Engineer: The target is an ABM domain-containing protein from Alphaproteobacteria: MEASNVVRFRVKAGHEDEFIRLHEDARTEEWPGLRSAYLVRTGERTFCFVGEWDSMEALASGRPAMIAELDRFRGILEDLGGGLGVTDPVSGEIVLRLRSRAGQDMRAMA

The starting binder is a nanobody, numbered sequentially along its chain: QVQLVESGGGLVQPGRSLRLSCAASGYNIGRVWTAWYRQAPGKQRELVASINPDGRTYYADSVKGRFTISRDNGKNTVYLQMNSLKPEDTAVYYCNVDSIWYWGQGTQVTVSS

Backbone model:
């Protein structure tokens, strides 16, 4: 069963372009089982990483590499408060893929 | 704060058994995915075993049939039963959960004659 992880960040002022560049420069194509990944800008200094993986096992196997990359840029992140530290991660299995116009079977009629 | 404490490591002879424990506080490990990793000197940290909230398990090929991951929700603890230990199992063992993005101290397992 495929899986996803989502990580929220808040970047120190003036480091937004550096943060984006560091993600662009990461060798995420070497992470086994990573199907797709996005860095989403959610505000002036806030971002969300979204990864899609072949399985929870693939995500788990990639976790050391993900933490190693985080260690490289922890210094430009702000503490999110509430005991979170510099990241707010969640992950889990993809239990349902919703249909989209691009993926619809045009022959499926109600 | 959320904390995970690994324990149960030691020095043992080949063929013997150890049981590692990962005790959680401030966090309910029964609701999330939990895993054991290990790191031998000079090697990358690798996934050893994992257990999903629904109880499904995964094992690395190098430990299949010898290691068993289990969870006791009443004690908020995840275990790794390691049987038929080999010298190549020598490593520091770490547990980790979905929401923890740093490594603890781990517990040392040394298998040697």
């Amino acid at each position: 069963m495929e899986a996803s992880n989502v990580v929220r960040f808040r970047v120190k002022a003036g480091h937004e372009d550096e943060f984006i560049r560091l993600h662009e420069d990461a060798r995420t194509e070497e992470w086994p089982g990573l199907r797709s990944a996005y860095l989403v800008r959610t505000g002036e200094r806030t971002f969300c990483f979204v990864g899609e993986w072949d399985s929870m096992e693939a995500l788990a196997s990639g976790r050391p590499a993900m933490i190693a990359e985080l260690d490289r840029f922890r210094g430009i992140l702000e503490d999110l408060g509430g005991g979170l530290g510099v990241t707010d991660p969640v992950s889990g299995e993809i239990v349902l893929r919703l249909r989209s116009r691009a993926g619809q079977d045009m022959r499926a009629m109600a | 704060q959320v904390q995970l404490v690994e324990s149960g490591g030691g020095l043992v002879q080949p063929g013997r058994s150890l049981r590692l424990s990962c005790a959680a506080s401030g966090y309910n490990i029964g609701r999330v995915w939990t895993a054991w990793y290990r790191q031998a000197p000079g090697k990358q940290r690798e996934l050893v075993a994992s257990i999903n909230p629904d109880g499904r398990t995964y094992y690395a090929d190098s430990v299949k049939g010898r290691f068993t991951i289990s969870r006791d929700n009443g004690k908020n603890t995840v275990y790794l039963q390691m049987n038929s230990l080999k010298p190549e199992d020598t490593a520091v063992y770490y547990c980790n959960v979905d929401s923890i993005w740093y490594w603890g101290q781990g517990t040392q397992v040394t298998v040697s004659s």

Where do they meet?

Analyst: On the target's helical surface from M56 to L70, its strand residues P89 to E93, and nearby loop residues such as R74. The binder uses its CDR loops and part of its framework. All structures and changes in binding here are predictions, not measurements.

Engineer: What does D98→E do in the binder's CDR3?

Analyst: It is predicted to be neutral. Both acids hydrogen-bond to target S91 and, through their backbone, to target R63. The longer glutamate also reaches target V90, with no evident benefit. The parent sequence stays.

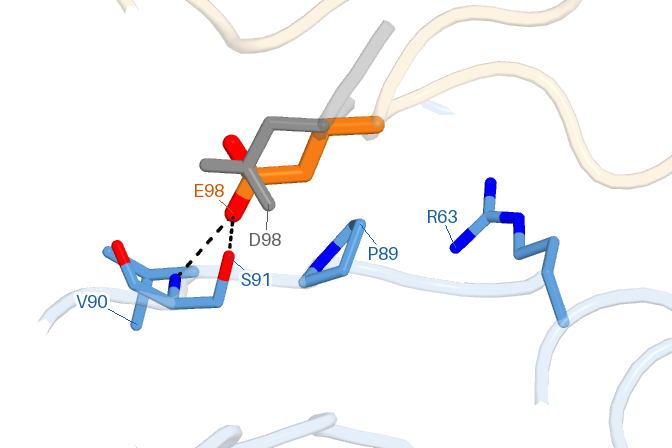
D98→E beside target R63, V90 and S91, with the old side chain gray, the new one orange and target residues blue. The close-ups each come from a single predicted structure, whose polar contacts are dashed; the description keeps to bonds found in a majority of the models.

Engineer: And W33→Y + R56→S + D98→P + W101→G?

Analyst: The prediction is deleterious, with no reliable binding arrangement. The parent's W101 lies against target V7, R63, M66, I67, L70 and P89, a largely nonpolar patch that glycine cannot cover. Binder R56 also has a salt bridge to target E93 that serine cannot make. Either could matter.

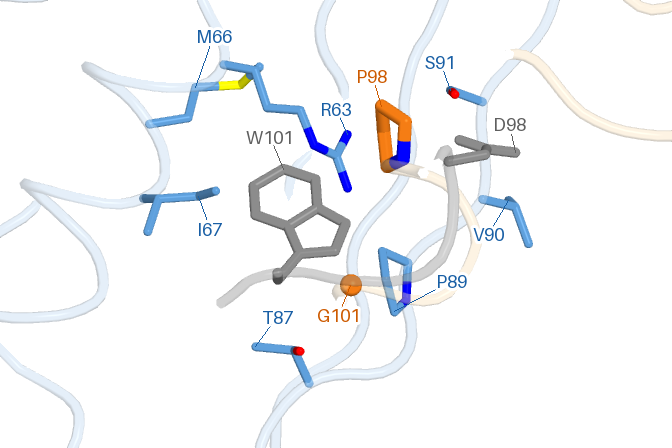
W101→G and D98→P, laid onto the parent's pose, near target R63, I67 and S91.

Engineer: What about D98→P alone?

Analyst: That is predicted to be beneficial, and becomes the parent sequence. Proline keeps the backbone bond to target R63 but gives up target S91. Binder W33 now bonds to S91 instead, while leaving target A60. Proline's rigid ring may help shape the loop, though the contacts alone don't explain the gain.

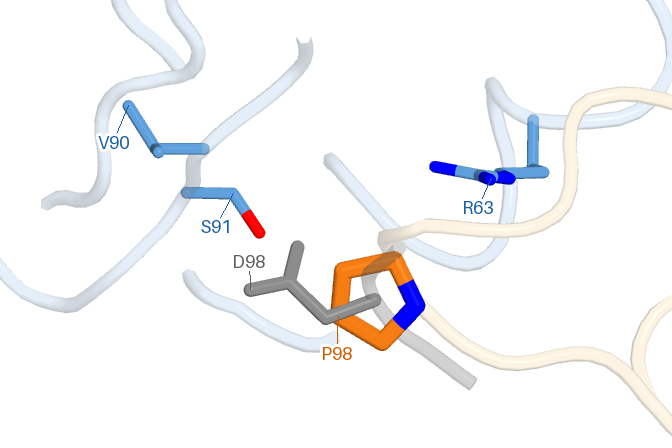
D98→P with target R63, V90 and S91.

Engineer: Next is V32→A + W33→F + R56→S + W101→D.

Analyst: This round is predicted to be strongly deleterious, and the complex cannot be modelled with confidence. Binder V32 has no stable contact to lose. But phenylalanine lacks the ring NH that W33 can offer target S91, serine cannot form the salt bridge to target E93, and aspartate offers little nonpolar surface. Their effects cannot be separated.

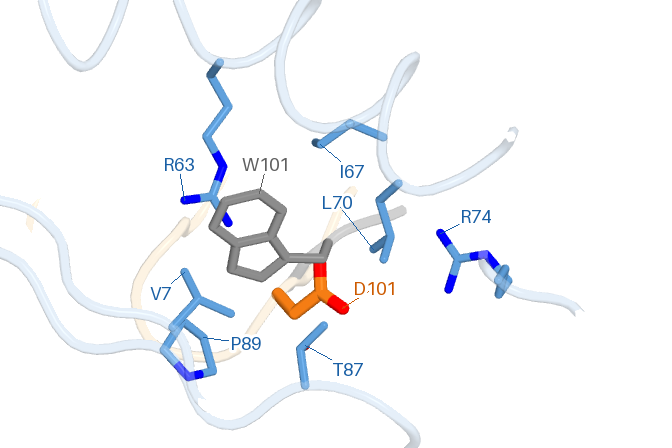
W101→D, laid onto the parent's pose, near target I67, L70 and R74.

Engineer: How does Y58→R + N96→K + P98→I + S99→T fare?

Analyst: It is also predicted to be strongly deleterious, without a dependable pose. In the parent, Y58 rests against target E57, N96 and P98 bond to target R63, and S99 only grazes the target. Lysine at 96 would bring positive charge close to that arginine, so repulsion is one possible cause.

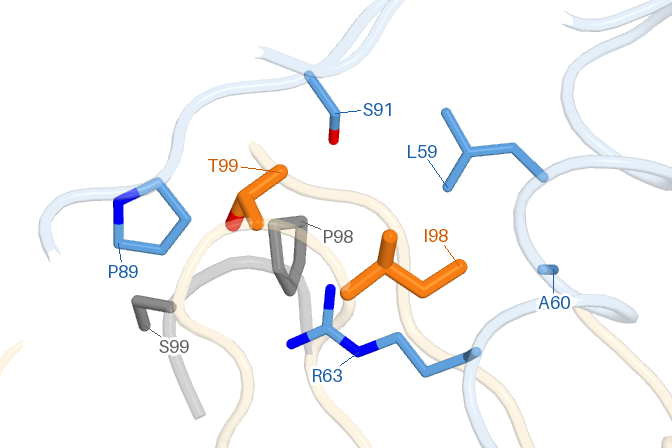
S99→T and P98→I, laid onto the parent's pose, near target R63, P89 and S91.

Engineer: And W33→M + R56→S + P98→D + I100→V?

Analyst: A deleterious effect is predicted. Binder M33 still touches target M56 but loses the bond to target S91, which D98 takes up. The salt bridge to target E93 disappears, as do the backbone bonds from positions 98 and 100 to target R63. That looser hold on R63 may contribute.

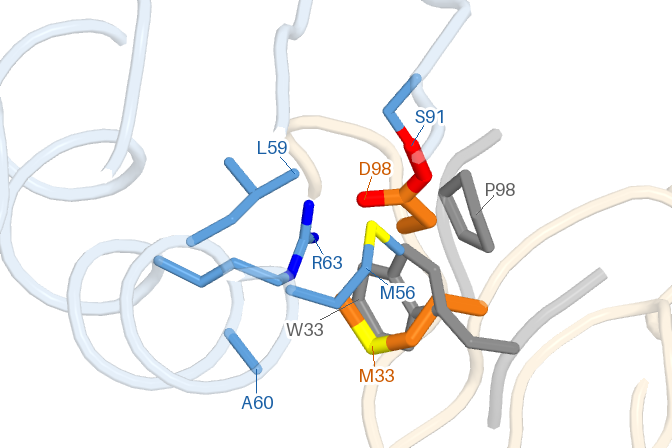
W33→M and P98→D with target M56, R63 and S91.

Engineer: What happens with N28→T + R56→S + S99→G + W101→D?

Analyst: The combination is predicted to be strongly deleterious, and no trustworthy pose emerges. Binder N28 and S99 have little or no contact, although glycine could loosen CDR3. As in the fourth round, the salt-bridging R56 and bulky W101 go together, and the cost cannot be assigned to either.

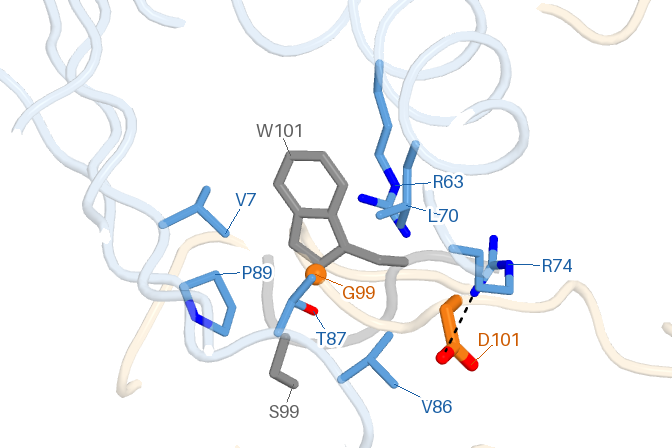
W101→D and S99→G near target R63, L70 and R74.

Engineer: Then W33→E + I100→D + W101→E?

Analyst: Again the prediction is strongly deleterious. Binder E33 and D100 merely brush the target, losing the bonds to target S91 and R63 respectively. E101 keeps contact with target L70 and R74 and adds a bond to target T87, but covers much less of the nonpolar patch. Putting so much charge near nonpolar residues is probably costly.

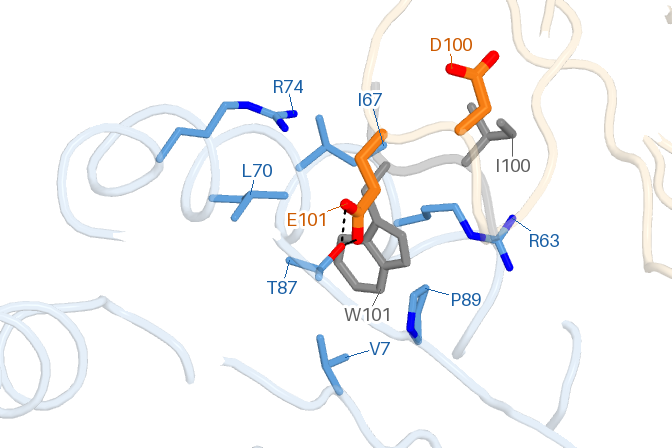
W101→E and I100→D with target R63, I67, L70 and T87.

Engineer: What about S50→Y + P98→E + W101→D?

Analyst: These are predicted to be beneficial, giving a new parent sequence. In CDR2, Y50 reaches target M56 and E57, where serine had no stable contact. Binder E98 bonds to target S91 and lies along P89 and V90. Binder D101 gives up most of tryptophan's patch, but keeps target L70, bonds to T87 and forms a salt bridge with R74. No single change gets the credit, but aspartate at 101 can evidently be accommodated, here with binder R56 intact.

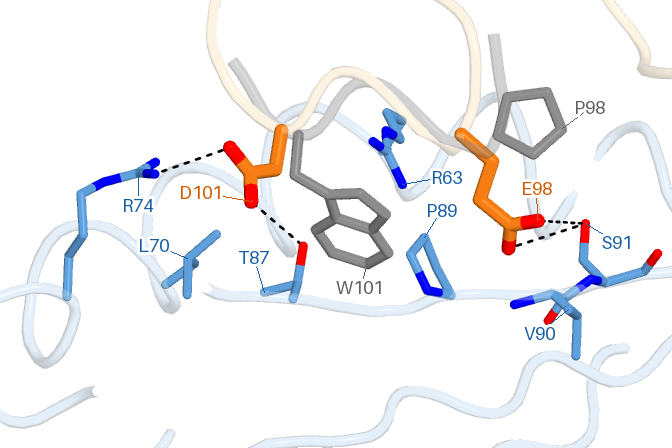
W101→D and P98→E with target R74, T87 and S91.

Engineer: From there, W33→F + E98→D + I100→V + D101→W?

Analyst: That is predicted to be deleterious. Binder W101 regains much of the nonpolar patch, and D98 adds a salt bridge to target R63. However, position 101 loses its R74 salt bridge and T87 bond, F33 loses the S91 bond, and V100 loses the R63 backbone bond. Those polar contacts with the target may outweigh the gains.

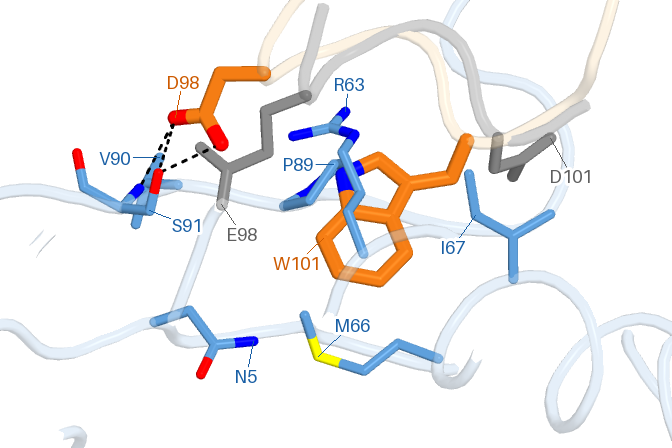
D101→W and E98→D with target R63, M66, I67 and S91.

Engineer: And R56→H + Y58→L + D101→N + Y102→P?

Analyst: The predicted effect is deleterious. Binder H56 and N101 lose the salt bridges to target E93 and R74, and I100 loses its backbone bond to target R63. Binder L58 gains contact with target M56, and P102 with R74, apparently without compensating. Asparagine is about aspartate's size, which suggests that charge matters to the R74 pairing.

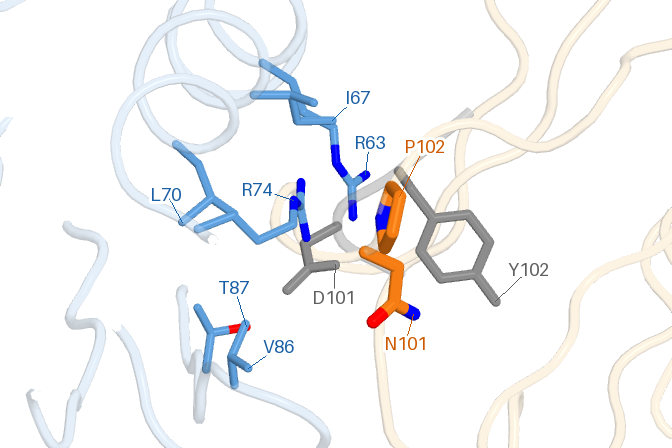
D101→N and Y102→P with target L70, R74 and T87.

Engineer: How about V97→Q + E98→V + I100→Q + Y102→F, all in CDR3?

Analyst: This set is predicted to be deleterious too. Both glutamines lose their positions' backbone bonds to target R63. Binder V98 touches target M56 but can hydrogen-bond only through its backbone, and F102 makes no lasting contact. Side chains seem to matter even for backbone bonds, perhaps by positioning the loop.

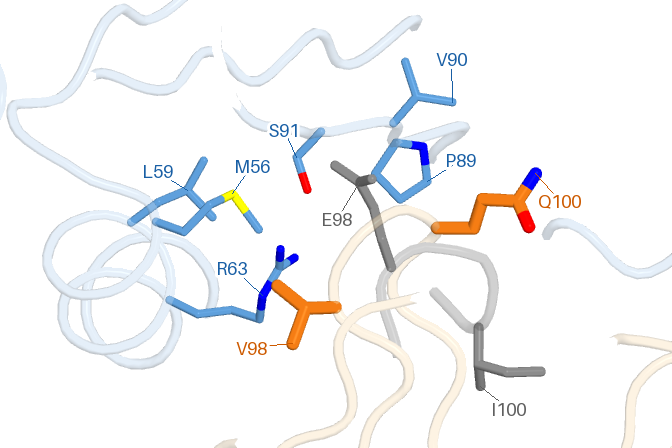
E98→V and I100→Q, with the old binder laid onto the new pose, near target M56, R63 and S91.

Engineer: What does W33→Y do by itself, in CDR1?

Analyst: It is predicted to be deleterious. Tyrosine still touches target M56 and adds L59 and A60, but loses the R63 contact and the S91 bond. Tryptophan's larger ring and NH seem to span helix and strand in a way that tyrosine, phenylalanine, methionine and glutamate do not.

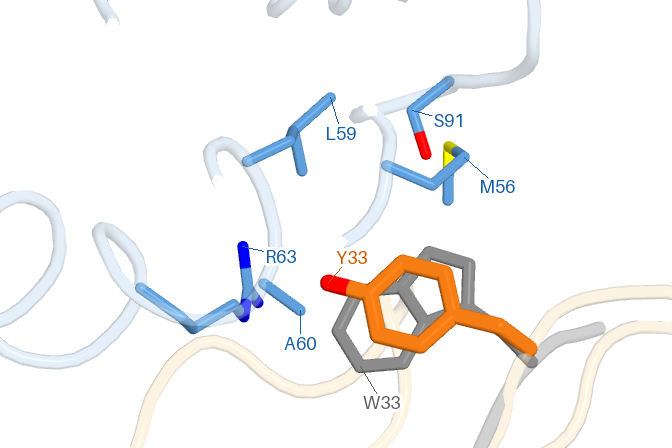
W33→Y with target M56, L59, A60, R63 and S91.

Engineer: And E98→Y by itself?

Analyst: Deleterious is the prediction here as well. Tyrosine retains only contact with target V90, losing the bonds to target R63 and S91. Since proline did well earlier without bonding to S91, the likelier problem is a bulky ring displacing the backbone from R63.

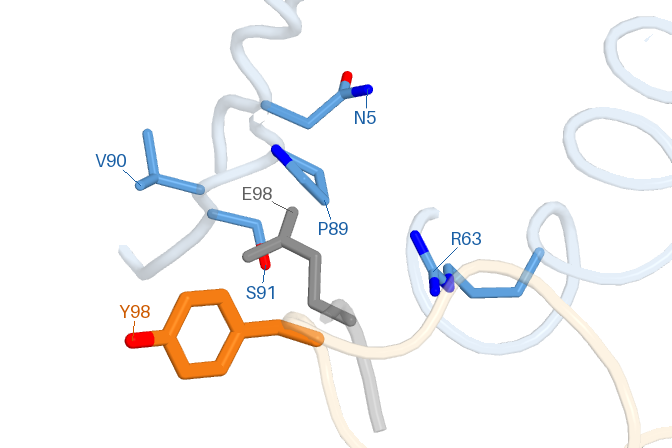
E98→Y with target R63, V90 and S91.

Engineer: Next is Y50→S + R56→S + I100→G + D101→W.

Analyst: That is predicted to be strongly deleterious, leaving the pose unresolved. It removes the side chains that form salt bridges with target E93 and R74, and the ring covering target M56 and E57. Glycine may also loosen the backbone that binds target R63.

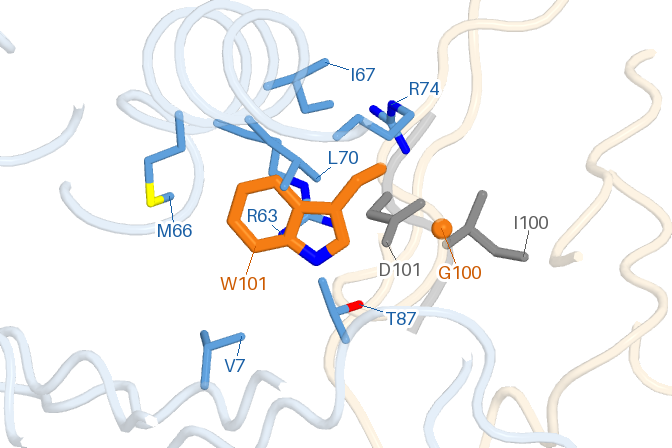
D101→W and I100→G near target R63, I67 and R74.

Engineer: And V32→A + R56→S + E98→P + D101→G?

Analyst: A strongly deleterious result is predicted, again without a credible pose. Proline at 98 helped an earlier parent, but here it accompanies loss of the partners for target E93 and R74. Every variant carrying R56→S fares worse, although that change never appears alone.

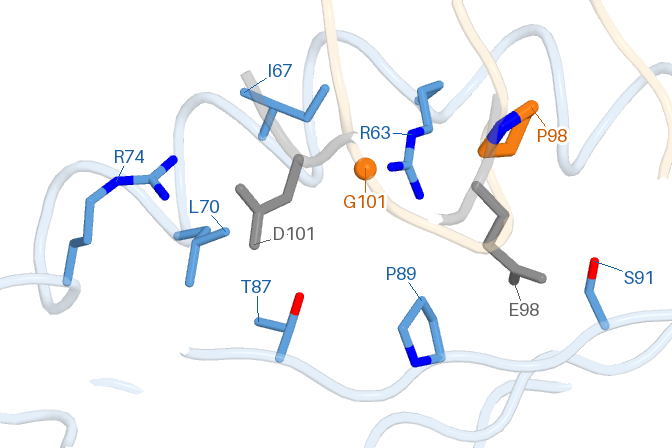
E98→P and D101→G, laid onto the parent's pose, near target R63, R74 and S91.

Engineer: What about Y50→L + Y58→W + I100→F + Y102→H?

Analyst: This round is predicted to be beneficial, and its changes are kept. Binder L50 still covers target M56 and E57, W58 stays against E57, and framework L47 now reaches E57 too. Binder F100 preserves the backbone bond to target R63. H102 hydrogen-bonds to and rests against target R74, which tyrosine only skimmed. A closer fit around E57 and R74 could explain the shared gain.

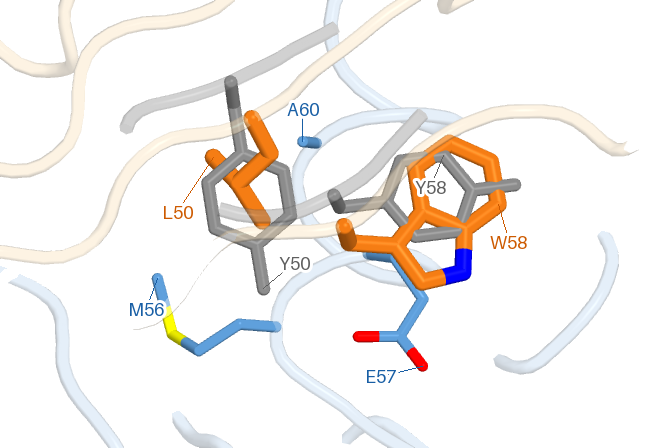
Y50→L and Y58→W with target M56, E57 and A60.

Engineer: Which design is best overall?

Analyst: That last one. It differs from the start by S50→L + Y58→W + D98→E + I100→F + W101→D + Y102→H, and is predicted to bind far better, with a confidently modelled interface.

Its sequence is: QVQLVESGGGLVQPGRSLRLSCAASGYNIGRVWTAWYRQAPGKQRELVALINPDGRTWYADSVKGRFTISRDNGKNTVYLQMNSLKPEDTAVYYCNVESFDHWGQGTQVTVSS

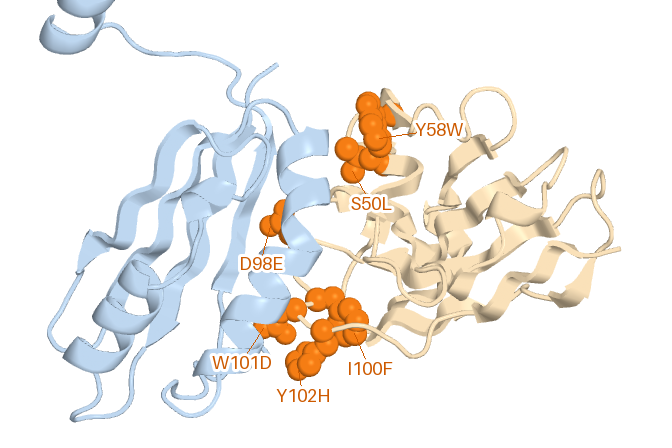
The whole final complex, with the target pale blue, the binder pale orange and side chains that differ from the start as orange spheres.

Engineer: So what does this target want from a binder?

Analyst: The predictions favor a hold on target R63 from binder N96 and the backbone of 97, 98 and 100. They favor tryptophan at 33, bridging target M56 and S91. At 98, an acid can bond to S91, and proline also works in one parent. Binder R56 complements target E93, while D101 and H102 engage target R74.

Hydrophobic or aromatic side chains suit binder 50, 58 and 100, though that evidence comes from combined changes. Framework Y37, R45, L47 and W103 cover the target's helical surface throughout, but are never varied.

The predictions argue against tyrosine at 33 or 98 and, less directly, against losing R56, putting glycine in CDR3, adding positive charge beside target R63, or making 33, 100 and 101 acidic together.